A binder for this site has to satisfy charged, polar and greasy groups at close quarters, on a surface built from helix, strand and loop. Carboxylates and arginines lie among valines and aromatic rings, so a side chain that suits one neighbor may be poorly matched to the next. The target is ribosomal protein S18-alanine N-acetyltransferase from Betaproteobacteria. All structures and binding effects described here are computed rather than measured, and they may be mistaken.

Target sequence: MTSLNFATTTIALMQPQDLPAVIEIERQSNSHPWTERNFRDAITSGYLSLVAREHGEICAFAIARAVVDEAELLLIAVAPSQRRQGVAALLWIELAQRLQITGATKVFLEVRASNVPARSFYASRGFSQVGVRKNYYPNGVHNGDREHAVQMQVTL

Starting binder sequence: MKKKKFTEKEVRKFFKKLFKILFKFIDFVMENKKDNDDDEKILEILRYRYNALKEIYREIMRELRR

Structure prediction before any mutation:
């Protein structure tokens, strides 16, 4: 049934040379994207930073940081052409396993209240809402028109 | 009236709280920074301090596990 000869999805640690592709995915996924400096700081600070590749091309990335026995999922994004193909779930599974190996027992994240697809994805991974930060995210160029962040957590 | 020495659990709890506060400040600076050199210097200082605190935590944990 699955006789395709294309390369399988591979997941590896993000390297500095990966940043052009990662930044492009971030720009396509986030209205207020991380800068190149932010990504470089994440790598230098030892945040768990992963890329997923299909057919040799980076199609997704995730960044988390361990905080003693907990972790924060800071970013997870998939290139628009690869959405709905399960890459985000594969990335999350690998990220969670690596975080668990470091001793993390819970993962926290924050997501825009309006980002229903992301919230649904996180719920499907076992995350539940535990709070709201009012007016946390900037919302375009509108000063004072900020969006709430939903706080979610999962126990590993 | 006896005093216990620091446990690994107590040290983990203390440093977890400390790192969470530091990350909240880092996130605040990143979210509110303007494109100028002063804000980038603040982030550089915070990253340096975070790395130094991580090393202190690791050293303390090694001593407690001896």
């Amino acid at each position: 049934m699955t006789s395709l000869n294309f390369a399988t999805t591979t997941i590896a640690l993000m390297q500095p040379q990966d940043l052009p592709a990662v930044i492009e995915i971030e720009r396509q996924s986030n209205s207020h994207p991380w800068t190149e400096r932010n990504f470089r700081d994440a790598i230098t600070s030892g945040y768990l930073s992963l890329v997923a590749r299909e057919h040799g091309e980076i199609c997704a990335f995730a960044i988390a940081r361990a905080v003693v026995d907990e972790a924060e999922l800071l970013l997870i994004a998939v290139a628009p052409s690869q959405r709905r193909q399960g890459v985000a779930a594969l990335l999350w599974i690998e990220l969670a396993q690596r975080l668990q190996i470091t001793g993390a027992t819970k993962v926290f994240l924050e997501v825009r209240a309006s980002n229903v697809p992301a919230r649904s994805f996180y719920a499907s991974r076992g995350f539940s809402q535990v709070g709201v930060r009012k007016n946390y995210y900037p919302n375009g160029v509108h000063n004072g028109d900020r969006e709430h962040a939903v706080q979610m957590q999962v126990t590993l | 009236m006896k005093k216990k020495k620091f446990t690994e659990k107590e040290v983990r709890k203390f440093f977890k709280k400390l790192f969470k506060i530091l990350f909240k400040f880092i996130d605040f600076v990143m979210e509110n920074k303007k494109d100028n050199d002063d804000d980038e210097k603040i982030l550089e200082i915070l990253r340096y301090r975070y790395n130094a605190l991580k090393e202190i935590y690791r050293e303390i944990m090694r001593e407690l596990r001896r």

The binder has two helices joined by a loop. In its first helix, R12, K16, F19 and K20 meet the target's V67 to E70 stretch, F23 lies against target Y47, R65 and V67, D27 pairs with target R65, and M30 rests on target N38. In its second helix, E40 and R47 pair with target R37 and D41, respectively. Mutated positions always belong to the binder, and each mutant is made from and compared with the baseline, the best design up to that point.

The first mutant changes I to K at position 26, a first-helix site with no persistent target contact. Computed binding goes up, and this becomes the baseline. K26 forms a salt bridge with target D41 and hydrogen bonds to target S45 and Y47. The lysine probably helps by carrying a charged hydrogen-bond donor into a polar cluster that isoleucine cannot engage.

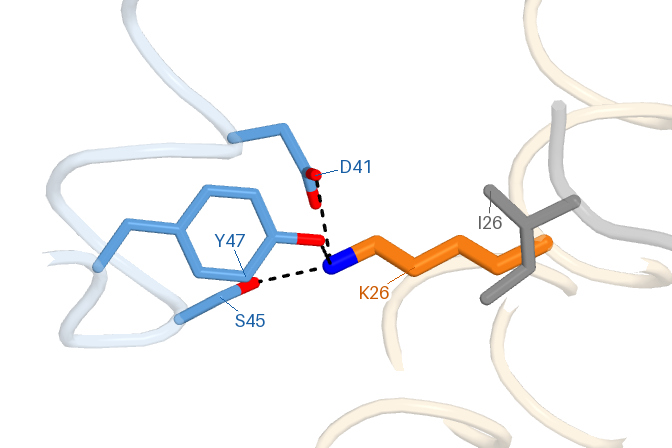
I to K at position 26, with the old side chain in gray, the new one in orange, and target D41, S45 and Y47 in blue. These views use one predicted model apiece and draw its polar contacts as dashes; the description keeps to bonds found in a majority of the models.

Nearer the start of that helix, F to Y at position 15 adds a hydroxyl to a ring that only grazes target V68. Computed binding is essentially unchanged, and the baseline keeps F15. The tyrosine makes the same glancing contact, and its hydroxyl apparently finds no target partner.

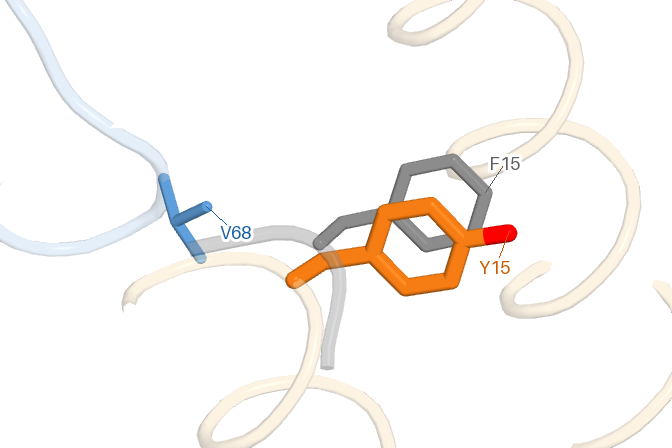
F to Y at position 15, beside target V68.

The next mutant combines N to Y at position 36, Y to K at position 50 and Y to R at position 57. N36, in the loop, brushes target R37; in the second helix, Y50 brushes target A66 and Y57 rests on target V68. The mutant underperforms badly in silico and is dropped. Its placement on the target is too uncertain to assign contacts. Replacing rings with cations beside nonpolar residues may be costly, but the mutations cannot be judged separately.

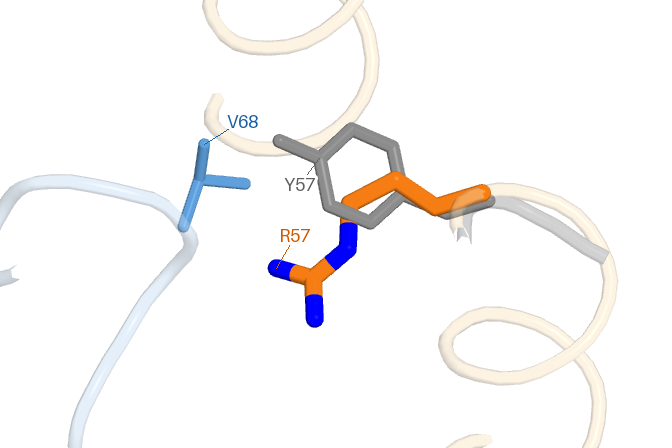
Y to R at position 57, overlaid on the baseline pose near target V68.

K to L at position 16 is tested with K to Q at position 26 and Y to D at position 50. K16 lies against target V68 and E70 and pairs with D69 and E70, K26 engages target D41, S45 and Y47, and Y50 is at the edge of target A66. The combination is expected to reduce affinity sharply and is discarded. No reliable complex emerges, plausibly because cations facing both acidic patches are removed while an acid is added.

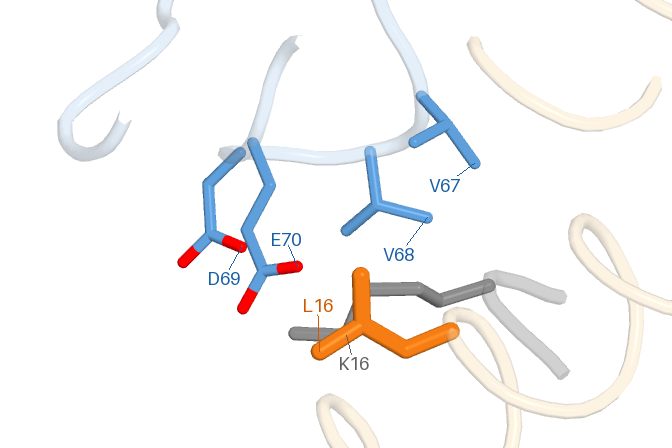
K to L at position 16, with target V67, V68, D69 and E70.

Another mutant carries F to D at position 23, N to T at position 36 and E to A at position 40. F23 covers target Y47, R65 and V67, while N36 skims target R37 and E40 forms a salt bridge with it. Computed binding goes down steeply, so the baseline stands. The binding mode is unresolved. Desolvating an aspartate where a ring sat, and losing the E40 ion pair, could both contribute.

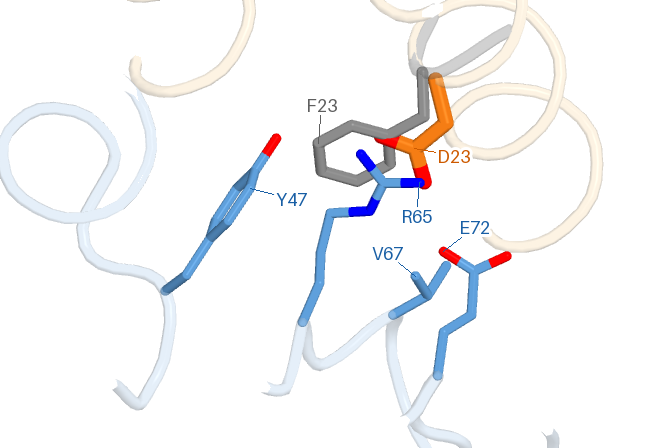
F to D at position 23, overlaid on the baseline pose with target Y47, R65, V67 and E72.

On its own, N to H at position 36 alters the loop residue that lightly touches target R37. The mutant performs about as well as the baseline in silico and is not adopted. H36 has no lasting target contact, although binder D39 gains a salt bridge with R37. The side chain at 36 seems to contribute little directly.

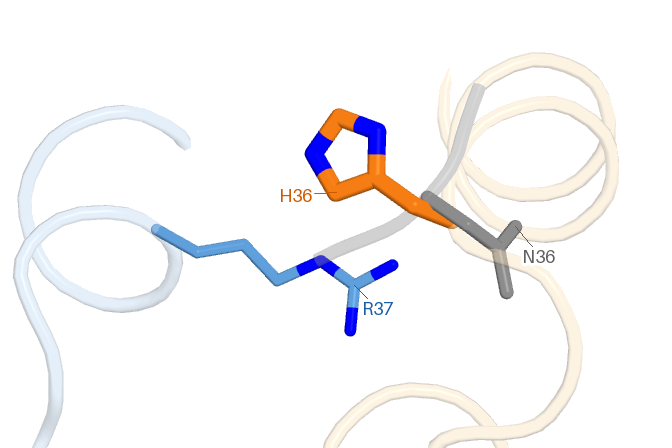
N to H at position 36, near target R37.

K to L at position 20 is next combined with R to E at position 47 and Y to S at position 50. In the baseline, K20 pairs with target E70, R47 lies along target T44 and S45, and Y50 just reaches target A66. A large reduction in affinity is expected, and none of the mutations is retained. The model gives no dependable arrangement. A glutamate at 47 might be repelled by nearby target D41, though this mutant does not isolate that effect.

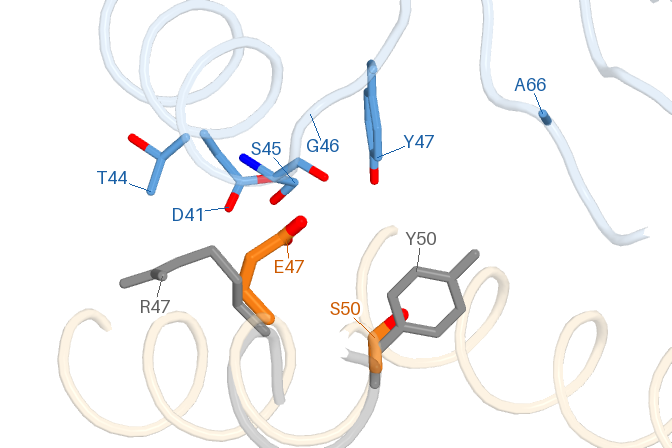
R to E at position 47 and Y to S at position 50, overlaid on the baseline pose with target D41, T44, S45, G46, Y47 and A66.

Late in the first helix, M to Y at position 30 replaces a flexible side chain nestled against target R37, N38 and D41. Computed binding goes down, and M30 stays. The mutant cannot be placed with confidence, but the loss belongs to this one mutation. A rigid, bulky ring may fit poorly against the target helix.

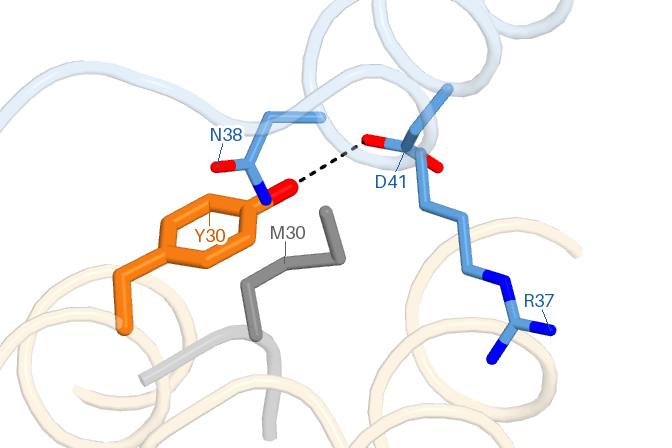
M to Y at position 30, with target R37, N38 and D41.

The following mutant has D to Y at position 27, D to S at position 35 and R to Y at position 47. D27 pairs with target R65, the loop residue D35 pairs with target R37, and R47 contacts target T44 and S45. It underperforms by a wide margin in silico and is set aside. Its contacts are undetermined, but stripping acidic partners from both target arginines is a plausible cause.

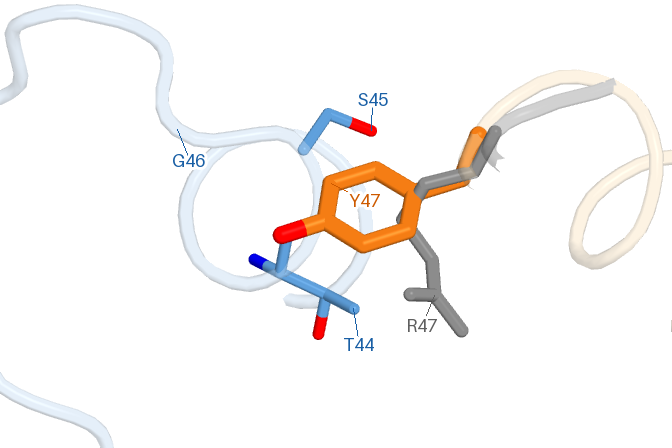
R to Y at position 47, overlaid on the baseline pose with target T44, S45 and G46.

K to L at position 20, F to L at position 23 and N to G at position 36 are then made together. The old residues respectively pair with target E70, cover target Y47, R65 and V67, and graze target R37. Computed binding goes down markedly, leaving the baseline in place. No trustworthy pose shows why. Lost contacts or a more flexible loop are possibilities, and no single mutation can be blamed.

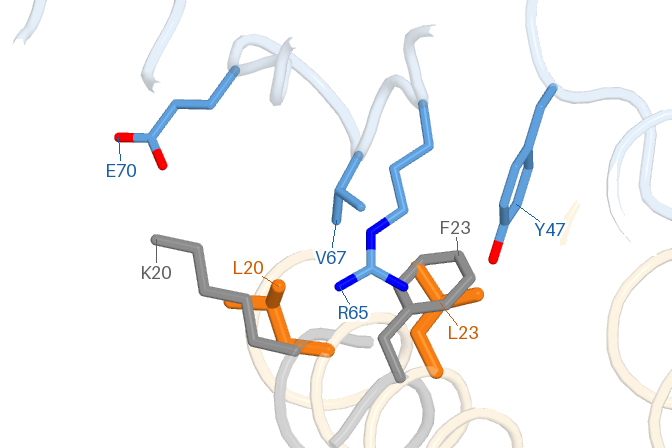
F to L at position 23 and K to L at position 20, with target Y47, R65, V67 and E70.

A further mutant joins R to L at position 12, F to E at position 23 and Y to M at position 50. R12 rests on target V68 and D69 and pairs with the latter, F23 sits on target Y47, R65 and V67, and Y50 skims target A66. These mutations are expected to reduce affinity greatly and are not kept. The complex is poorly defined. As with aspartate earlier, an acid at 23 may be ill suited to a partly nonpolar surface, and the ion pair at 12 is forfeited too.

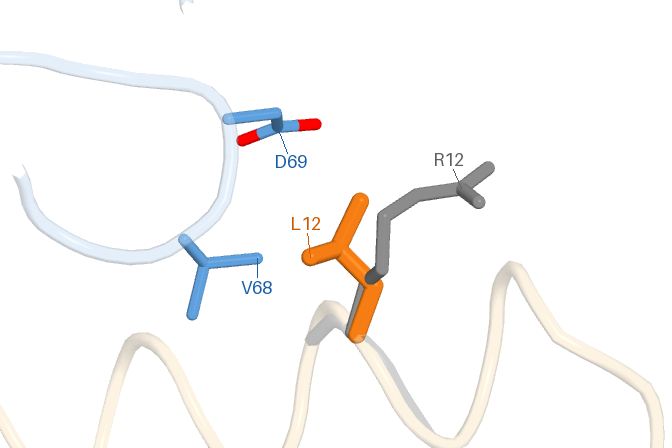
R to L at position 12, overlaid on the baseline pose with target V68 and D69.

R to Q at position 12, K to E at position 26 and E to F at position 40 change residues that form salt bridges with target D69, D41 and R37, respectively. In silico, the mutant underperforms severely, and the baseline is retained. No credible docking geometry results. None of those ion pairs could survive, and E26 would probably face the like charge of target D41.

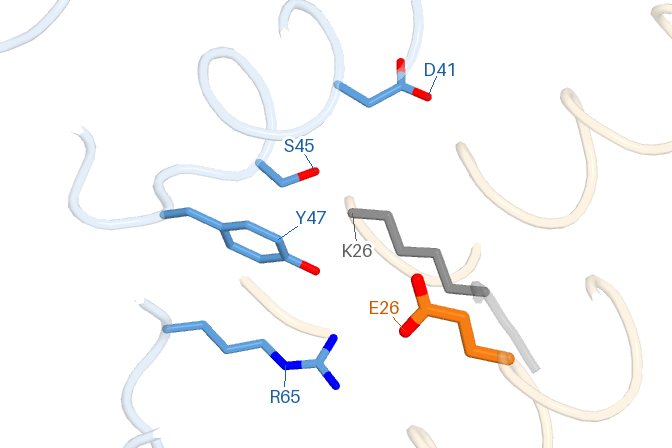
K to E at position 26, with target D41, S45, Y47 and R65.

In the second helix, L to I at position 43 reshapes a side chain in marginal contact with target D41. This mutation is expected to enhance affinity and enters the baseline. I43 touches D41 just as lightly, so its own contacts do not explain the gain. Binder R47 acquires a hydrogen bond to target S45, perhaps through a small shift in local packing.

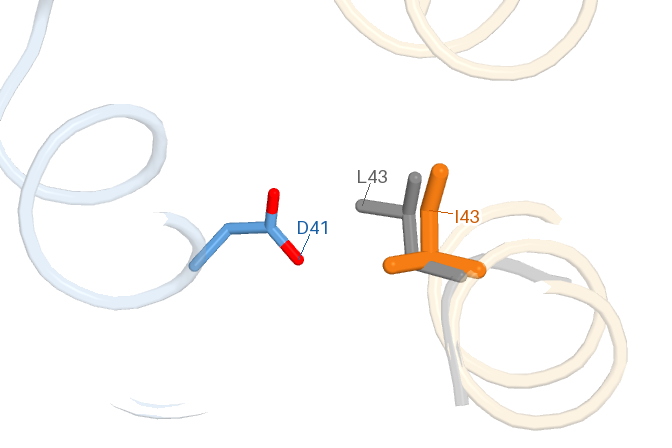
L to I at position 43, near target D41.

The next mutant brings together K to E at position 20, F to V at position 23 and K to R at position 26. K20 lies on target V67 and pairs with E70, F23 spans target Y47, R65 and V67, and K26 bonds to target D41, S45 and Y47. Computed binding goes down heavily, and the mutant is abandoned. Its orientation is uncertain. E20 could repel target E70, valine may be too short at 23, and arginine may not fit the lysine's site.

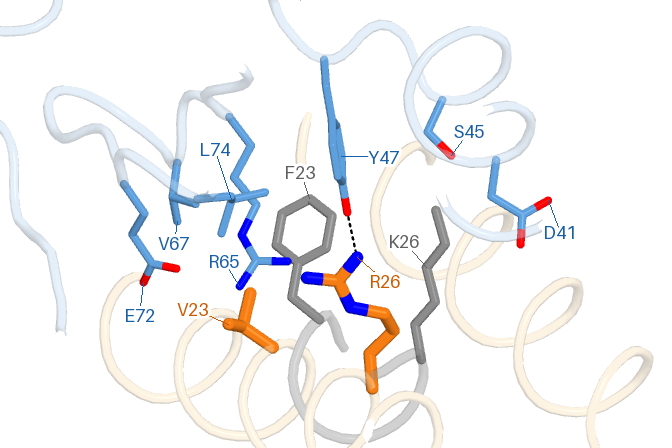
K to R at position 26 and F to V at position 23, with target D41, S45, Y47, R65, V67, E72 and L74.

R to K at position 12, K to R at position 16 and K to L at position 20 all fall on one face of the first helix. R12 pairs with target D69 and K16 with D69 and E70, both also touching V68, while K20 contacts target V67 and E70. The mutant outperforms the baseline in silico and replaces it. K12 keeps only the V68 contact, R16 preserves the salt bridges of K16 and also reaches V67, and L20 settles against target V67 and F108. Binder M30 and N32 gain backbone hydrogen bonds to target R37. Nonpolar contact at 20 may repay the lost ion pair while R16 attends to the acids. The credit is shared, however, and L20 also appeared in mutants that fared much worse.

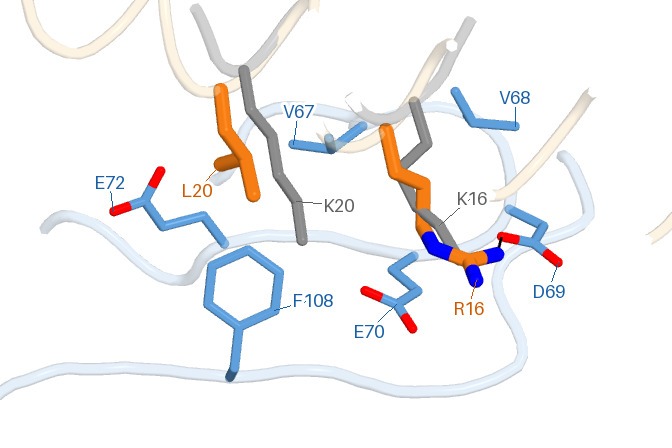
K to R at position 16 and K to L at position 20, with target V67, V68, D69, E70, E72 and F108.

F to L at position 23 is now combined with M to I at position 30 and E to N at position 31. F23 contacts target Y47, R65 and V67, M30 lies against target R37, N38 and D41, and E31 has no stable partner on the target. Computed binding goes up, and all three mutations join the baseline. L23 touches only R65, I30 preserves the methionine's contacts, including the backbone hydrogen bond to R37, and N31 hydrogen bonds to N38. Binder K12, F19 and Y50 gain contact with target D69, V67 and Y47, respectively, while R16 loses its D69 salt bridge and its packing against E70. The new hydrogen bond and a slight reseating of the helices may together account for the gain. Since L20 and L23 also occurred together in the mutant carrying G36, their value may depend on the surrounding sequence.

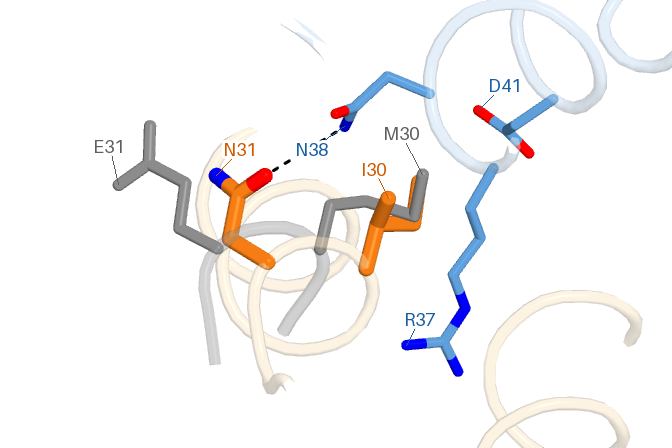
M to I at position 30 and E to N at position 31, with target R37, N38 and D41.

Another mutant combines R to K at position 16, F to Y at position 19 and K to P at position 54. R16 touches target V68 and pairs with E70, F19 lies over target V67 and V68, and K54 brushes target A66. The set is expected to reduce affinity drastically and is not carried forward. No well-defined complex is obtained. Proline probably disrupts the second helix, and a hydroxyl may be unwelcome beside the valines, but neither is tested alone.

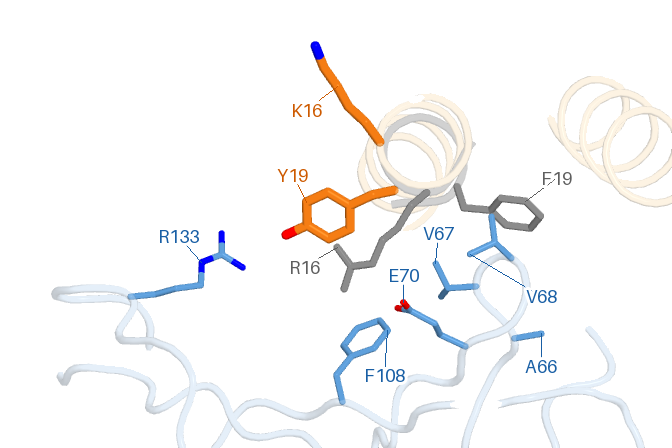
R to K at position 16 and F to Y at position 19, overlaid on the baseline pose with target A66, V67, V68, E70, F108 and R133.

The best design overall carries K12, R16, L20, L23, K26, I30, N31 and I43. It far outperforms the starting binder in silico, and its interface is predicted with confidence.

Final binder sequence: MKKKKFTEKEVKKFFRKLFLILLKFKDFVINNKKDNDDDEKIIEILRYRYNALKEIYREIMRELRR

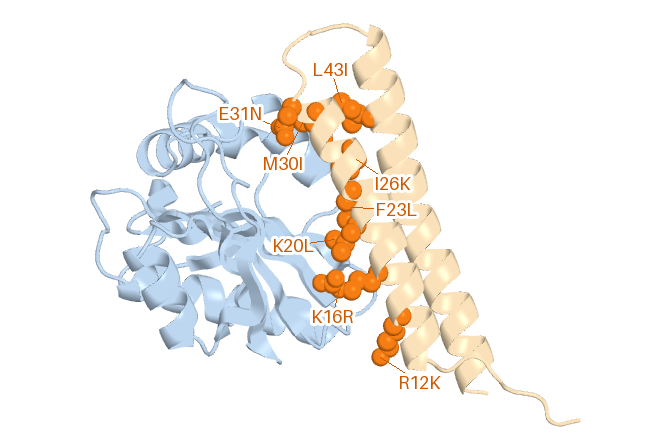
The final complex, with the target in pale blue, the binder in pale orange and side chains that differ from the start as orange spheres.

For this target, the predictions favor a nonpolar center bordered by matched charges. Binder F19, L20 and Y57 cover the patch formed by target V67, V68 and F108, L23 lies against target R65, and Y50 rests on target Y47 while hydrogen bonding to the backbone of A66. Cations are favored at 12 and 16, opposite target D69 and E70, and at 26 and 47, opposite target D41 and S45. Lysine at 26 has the most direct support, and isoleucine at 43 also helps on its own, apparently indirectly. Acids at 27 and 40 complement target R65 and R37, while an aliphatic residue at 30 and an amide at 31 suit the surface around target N38.

The predictions disfavor tyrosine at 30. Less certainly, because the evidence comes from combined mutations, they argue against acids at 20, 23, 26 or 47, loss of the rings at 50 and 57, removal of several salt bridges at once, and proline within a helix. Binder K24 remains close to the like-charged target R133, a possible liability that no mutant tests.